The target is the Arf-GAP domain of Arf-GAP with GTPase, ANK repeat and PH domain-containing protein 1 from Xenopus laevis. The site considered here spans a helical surface and its adjoining loops, and the binder is a nanobody (VHH).

Target sequence: ALALQSIRNLPGNSHCVDCDAQSPDWASLNLGALMCIECSGIHRNLGTHLSRVRSLDLDDWPPELIKVMSAIGNELANSVWEGSSQGHVKPCSESPREEKERWIRAKYEQRLFLSPLPCRD

Starting nanobody: QVQLVETGGGLVQPGGSLRLSCTASGFDFSISFMHWVRQAPGKGLEWLSGIFPGGGFTFYADSVKGRFTISRDNAKNTLYLQMNSLQPDDTAVYFCAKGKSLSHPFEIAYWGQGTQVTVSS

A model of the two together, with the target as the first chain:
Amino acid sequence: ALALQSIRNLPGNSHCVDCDAQSPDWASLNLGALMCIECSGIHRNLGTHLSRVRSLDLDDWPPELIKVMSAIGNELANSVWEGSSQGHVKPCSESPREEKERWIRAKYEQRLFLSPLPCRD
Amino acid sequence: QVQLVETGGGLVQPGGSLRLSCTASGFDFSISFMHWVRQAPGKGLEWLSGIFPGGGFTFYADSVKGRFTISRDNAKNTLYLQMNSLQPDDTAVYFCAKGKSLSHPFEIAYWGQGTQVTVSS
Repeated sequence: ALALQSIRNLPGNSHCVDCDAQSPDWASLNLGALMCIECSGIHRNLGTHLSRVRSLDLDDWPPELIKVMSAIGNELANSVWEGSSQGHVKPCSESPREEKERWIRAKYEQRLFLSPLPCRD
Repeated sequence: QVQLVETGGGLVQPGGSLRLSCTASGFDFSISFMHWVRQAPGKGLEWLSGIFPGGGFTFYADSVKGRFTISRDNAKNTLYLQMNSLQPDDTAVYFCAKGKSLSHPFEIAYWGQGTQVTVSS
């Protein structure tokens, strides 16, 4: 209800975390991020150890999940996961599914775009 | 006030294992990005591992990947580091650490007092 609407209104949550499609209605509980239905399907194929997918349209959200989703959101998530695209082109909502899947696997399985980790020397 | 207390250090033979624990208080552990860092005698700080607050996502320095496993128990406000296949150059003081904020999770701002791990035959 109101708590879920507050999640939709967090910075970055008006658009899918992976392809910028408007009004995403699917959450990744591991990422604290919202995504469109097509990207959510790709996330399901990653496995629950990488992305546990849940629909925002369900009204029975446990309070602990709401707390995590409310603390993160797409803008903060991408500050970690999309620190640098290094010449790769992020897909848009109209991009073919194959192109979205390559981006999503590169992003979360290969961690190619991850912001620099602390203290390398 | 943030408090981080490490336990589980000690003397172990090469090839052995230890499990470090870090009990946290003074902040909301369940939504915090947490880290392990070490400092060998006469050397600077070396970041080892981090764990995302949403659960499941873990990060490792190349030097410990495959040997060390970070985990957390949010119900107990406890962070863990399982260390396997220990070698003499793993001898160090091991610190539990908290990221500055959710918007700057890789900037470490709070440290425990550390626990000594000595690997020697």

Numbering is sequential along each chain and follows no antibody scheme. Every structure and outcome below is computed, and none is measured. Each mutant is compared with the reference, the best design up to that point. The first reference is the starting nanobody, which the calculation cannot place confidently on the target.

## Mutant 1: F52G, S103P, P105I

The binder's Phe52 in CDR2 becomes glycine, while Ser103 and Pro105 in CDR3 become proline and isoleucine. None of the old residues has assignable contacts. The mutant is predicted to bind worse and is dropped. Its placement is also uncertain, so no contact explains the decline.

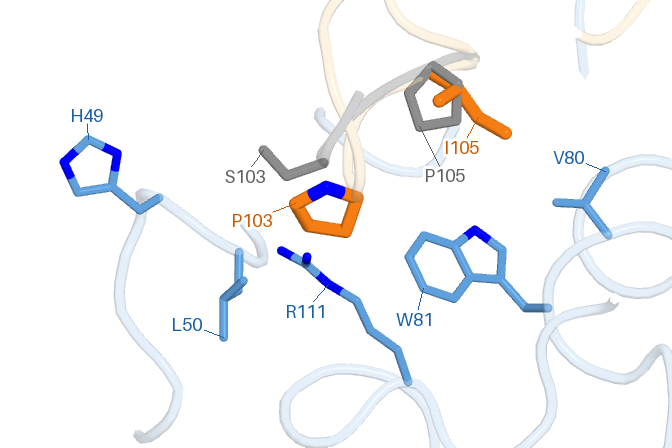
S103P and P105I near target His49, Leu50, Val80, Trp81 and Arg111, with the old binder laid onto the new pose, old side chains gray, new ones orange and target residues blue. In every panel, a dashed line is a polar contact in that particular model; the discussion ignores those that don't recur across predictions.

## Mutant 2: I31D, F59D

Aspartate replaces the binder's Ile31 in CDR1 and Phe59 in CDR2, neither of which has a known partner. The calculation disfavors the pair, and the reference stands. There is still no reliable pose, though trading hydrophobic side chains for charges may make the surface harder to bury.

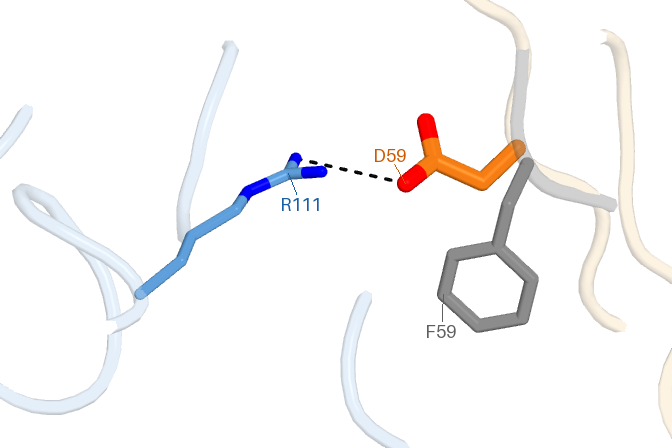
F59D near target Arg111, with the old binder laid onto the new pose.

## Mutant 3: F52I, F57L, F106D

Three binder phenylalanines with undefined contacts change: Phe52 and Phe57 in CDR2 become aliphatic, and Phe106 in CDR3 becomes acidic. Predicted binding is worse, so none is kept. Without a dependable structure, the cause remains open.

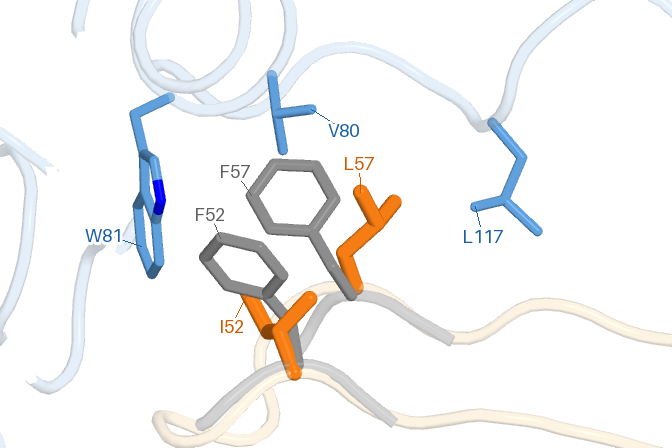
F57L and F52I near target Val80, Trp81 and Leu117, with the old binder laid onto the new pose.

## Mutant 4: H104S, F106G

The binder's CDR3 gives up the rings of His104 and Phe106, whose partners are unknown. The calculation rates this mutant about the same, and the start remains the reference. Since neither design settles on the target, the tie says little about these positions in a formed interface.

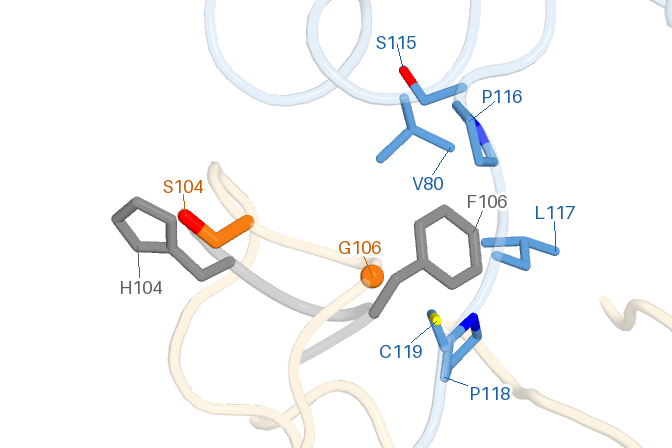
F106G and H104S near target Val80 and the stretch from Ser115 to Cys119.

## Mutant 5: S30L, G54L

Leucine replaces two small binder residues with no assignable contacts, Ser30 in CDR1 and Gly54 in CDR2. This mutant is predicted to bind far better and becomes the reference.

The nanobody now has a well-defined pose, with its Leu30 against target Glu64 and Val68 and its Leu54 also against Val68. The leucines probably anchor the two loops by covering nonpolar surface on the same helix. Because they arrive together, this comparison cannot divide the credit.

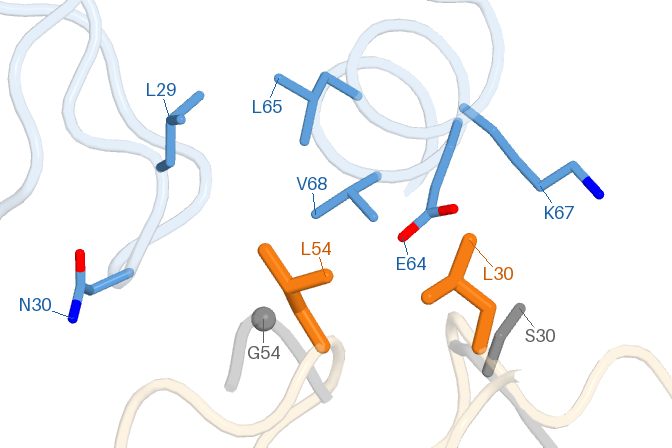
G54L and S30L near target Leu29, Asn30, Glu64, Leu65, Lys67 and Val68.

## Mutant 6: F52G

Binder Phe52, which rests against target Leu31 and Val80 in the new reference, loses its side chain. The change is favored by the calculation and carried forward.

Gly52 makes no consistent contact, but binder Leu54 now reaches target Leu65, while binder Pro105 and Phe106 reach target Val80 and Leu114, respectively. Removing the ring may let the surrounding loops sit closer. The same change is part of the disfavored first mutant, which shows how little a combined result says about one component in another background.

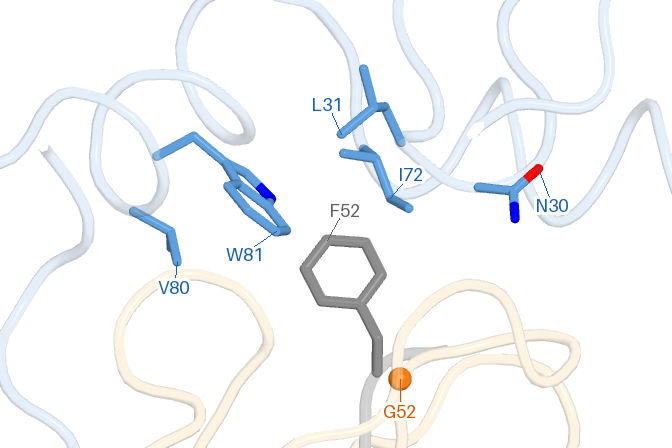
F52G near target Asn30, Leu31, Ile72, Val80 and Trp81.

## Mutant 7: T58S

Binder Thr58 in CDR2, whose backbone hydrogen-bonds to target Arg111, loses a methyl group. The serine version is predicted to bind worse, so threonine stays.

The hydrogen bond survives. Elsewhere, binder Phe106 leaves target Leu114 and Ser115, although binder Asp28 meets target Lys67 and binder Glu46 forms a salt bridge with target Arg120. The local contacts do not explain the loss, which may reflect a shift of the whole nanobody.

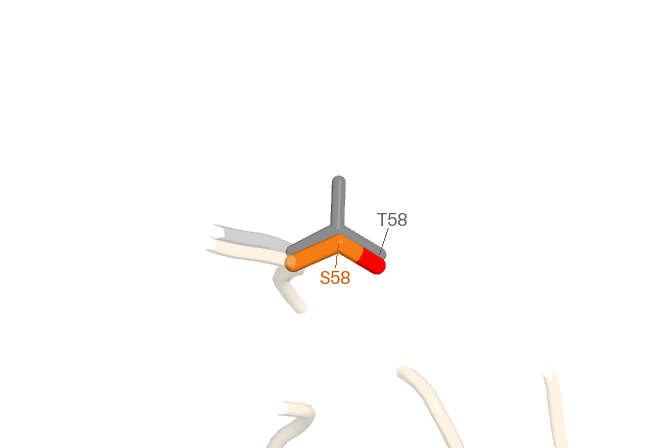
T58S, with no target residue close enough to be drawn.

## Mutant 8: S103D

Aspartate replaces binder Ser103, which only grazes target Leu76, Ser79 and Val80. The calculation strongly disfavors this change, and it is discarded.

Asp103 lies against target Leu76, where a carboxylate probably sheds water without finding a compensating partner. Binder Pro53, Leu54 and Phe106 also lose their respective contacts with target Ile72, Val68 and Leu114. New CDR2 contacts with target Leu29 and Tyr108 apparently fail to make up the difference.

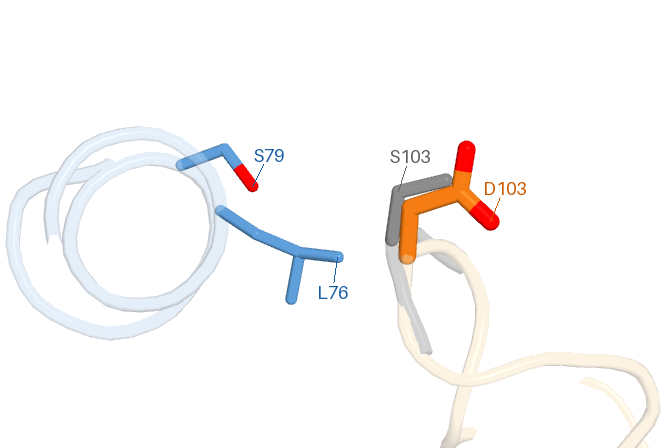
S103D near target Leu76 and Ser79.

## Mutant 9: L30N

Binder Leu30, in contact with target Glu64 and Val68, becomes asparagine. Predicted binding is far worse, and the reference keeps its leucine.

The nanobody can no longer be placed with confidence. Asparagine is close to leucine in size but polar, so this single change suggests that the pose depends on nonpolar contact at position 30. The uncertain placement of the earlier Ser30 designs fits that reading.

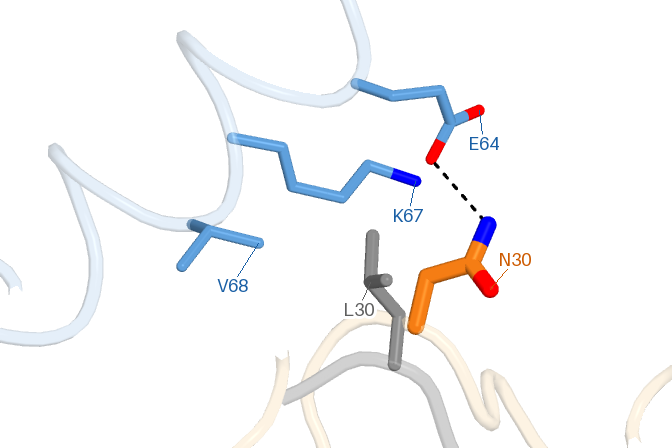
L30N near target Glu64, Lys67 and Val68.

## Mutant 10: I31Q, F57W, L102W

Glutamine replaces binder Ile31, which touches target Lys67, Val68 and Ala71. Tryptophan replaces both binder Phe57, set among target Asn30, Leu31, Leu50 and Trp81, and binder Leu102 in CDR3, beside target Ala71 and Leu76. The combination is strongly disfavored by the calculation and is not retained.

Again the pose becomes unreliable. Added polarity at position 31 or crowding by either indole could be responsible, but the effects cannot be separated.

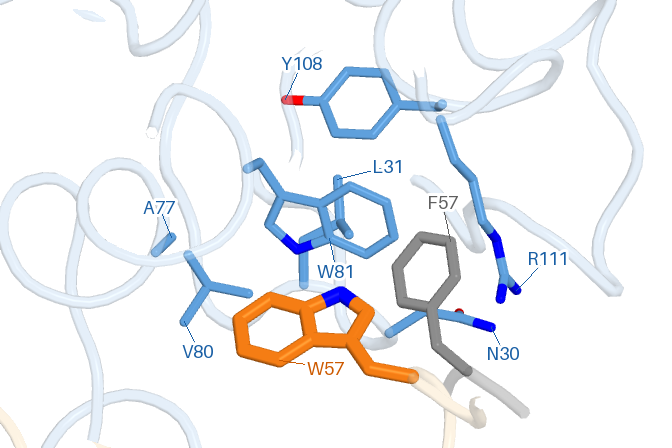
F57W near target Asn30, Leu31, Ala77, Val80, Trp81, Tyr108 and Arg111.

## Mutant 11: P53L

Binder Pro53 in CDR2, which sits against target Ile72, becomes leucine. The mutant is predicted to bind worse, leaving the reference unchanged.

Leu53 keeps target Ile72 and adds Val68, while binder Ile31 loses its contact with that valine. Farther away, target Arg120 pairs with binder Glu46 but also approaches the like charge of binder Lys43. Leucine may displace a useful neighbor, or the loop may need proline's rigidity.

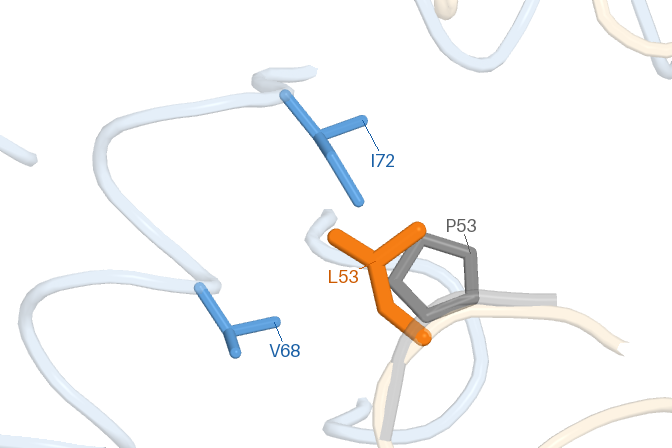
P53L near target Val68 and Ile72.

## Mutant 12: I31M, F57Y

Binder Ile31, on target Lys67, Val68 and Ala71, becomes methionine, and binder Phe57, on target Asn30, Leu31, Leu50 and Trp81, gains a hydroxyl. Together they are predicted to bind far worse, and both are dropped.

Met31 keeps the same partners. Tyr57 hydrogen-bonds to the backbone of target Leu31 and contacts Leu31, Val80 and Trp81. The binder's CDR2 contacts rearrange, with Pro53 moving from target Ile72 to Val68, and binder Leu30 loses that valine. Accommodating the hydroxyl may disturb the hydrophobic fit, though the more flexible methionine could also be at fault.

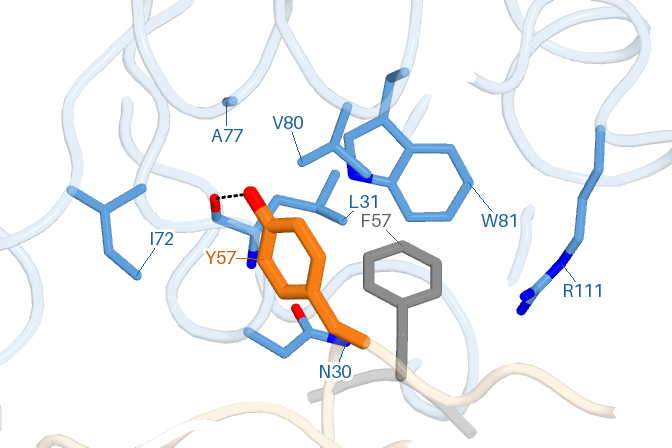
F57Y near target Asn30, Leu31, Ile72, Ala77, Val80, Trp81 and Arg111.

## Mutant 13: T58Y, L102M, P105M

Tyrosine replaces binder Thr58, whose backbone bonds to target Arg111. Methionine replaces binder Leu102, on target Ala71 and Leu76, and binder Pro105, on target Val80. The calculation favors this set, and all three changes enter the reference.

Tyr58 keeps the backbone hydrogen bond and also lies against target Arg111. Met102 reaches target Ile72, whereas Met105 only brushes target Leu76 and Val80. Binder Leu54 trades target Leu65 for Leu29 and Asn30, as binder Gly56 and Phe57 release that asparagine. An aromatic ring against arginine and a flexible nonpolar chain against isoleucine are both plausible gains, but neither is tested alone.

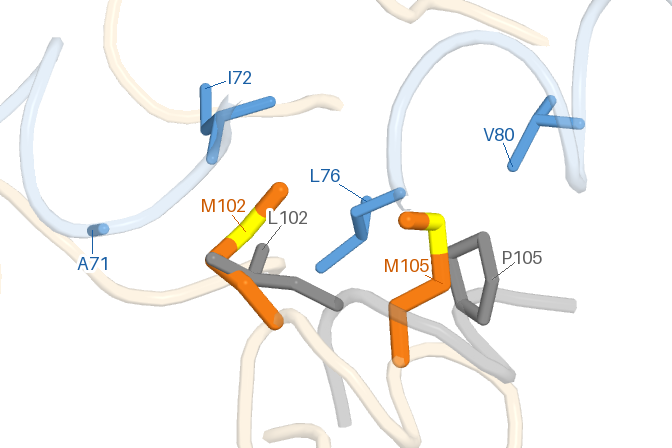
L102M and P105M near target Ala71, Ile72, Leu76 and Val80.

## Mutant 14: Y58I, F106I

Isoleucine replaces binder Tyr58, which lies against target Arg111, and binder Phe106, which covers target Leu117 and Pro118. Predicted binding is far worse, so both rings stay.

Ile58 retains only the backbone bond to target Arg111, and Ile106 touches target Val80 and Pro118. Binder Phe59 loses target Leu117 and binder Met102 loses target Ile72, despite some new contacts elsewhere. Compact branched side chains probably cover these target loops less well than broad rings, although either change could dominate.

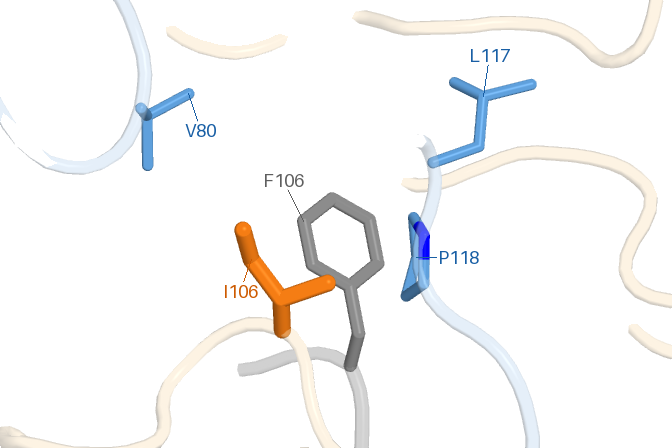
F106I near target Val80, Leu117 and Pro118.

## The resulting design

Mutant 13 is the best of the series. It carries S30L, F52G, G54L, T58Y, L102M and P105M, has a confidently modelled interface, and is predicted to bind far better than the start.

Final nanobody: QVQLVETGGGLVQPGGSLRLSCTASGFDFLISFMHWVRQAPGKGLEWLSGIGPLGGFYFYADSVKGRFTISRDNAKNTLYLQMNSLQPDDTAVYFCAKGKSMSHMFEIAYWGQGTQVTVSS

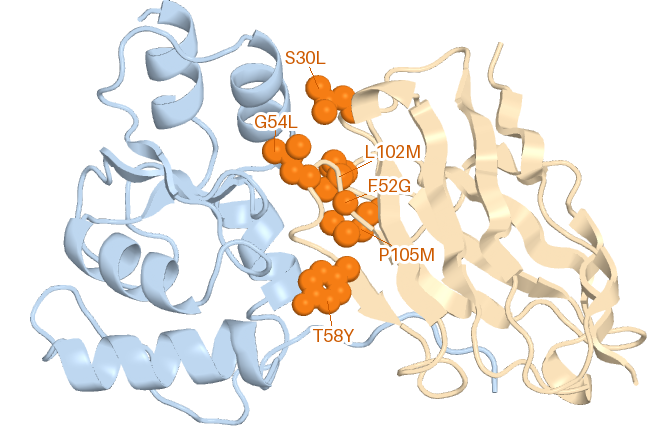
The whole final complex, with the target pale blue, the binder pale orange and side chains that differ from the start as orange spheres.

## What this target wants

The predictions favor a largely hydrophobic binding surface. Binder Leu30, Ile31, Pro53 and Leu54 surround target Val68, with a salt bridge from binder Asp28 to target Lys67 at the edge. The evidence for a nonpolar side chain is clearest at position 30. Nearby, glycine is favored over phenylalanine at 52, and proline over leucine at 53.

Aromatic side chains carry most of the remaining modelled interface. Binder Phe57 sits among target Leu31, Ile72, Ala77, Val80 and Trp81, with the flexible binder Met102 also on Ile72. Binder Tyr58 meets target Arg111, binder Phe59 covers target Val80, Leu114 and Leu117, and binder Phe106 covers target Leu117 and Pro118.

The calculation disfavors asparagine at binder position 30, serine at 58 and aspartate at 103. Replacing Ile31, Phe57, Tyr58 or Phe106 in the formed interface also looks risky, though that evidence comes only from combined changes. Overall, the predictions favor preserving the close nonpolar fit, even over mutants that gain a hydrogen bond or salt bridge.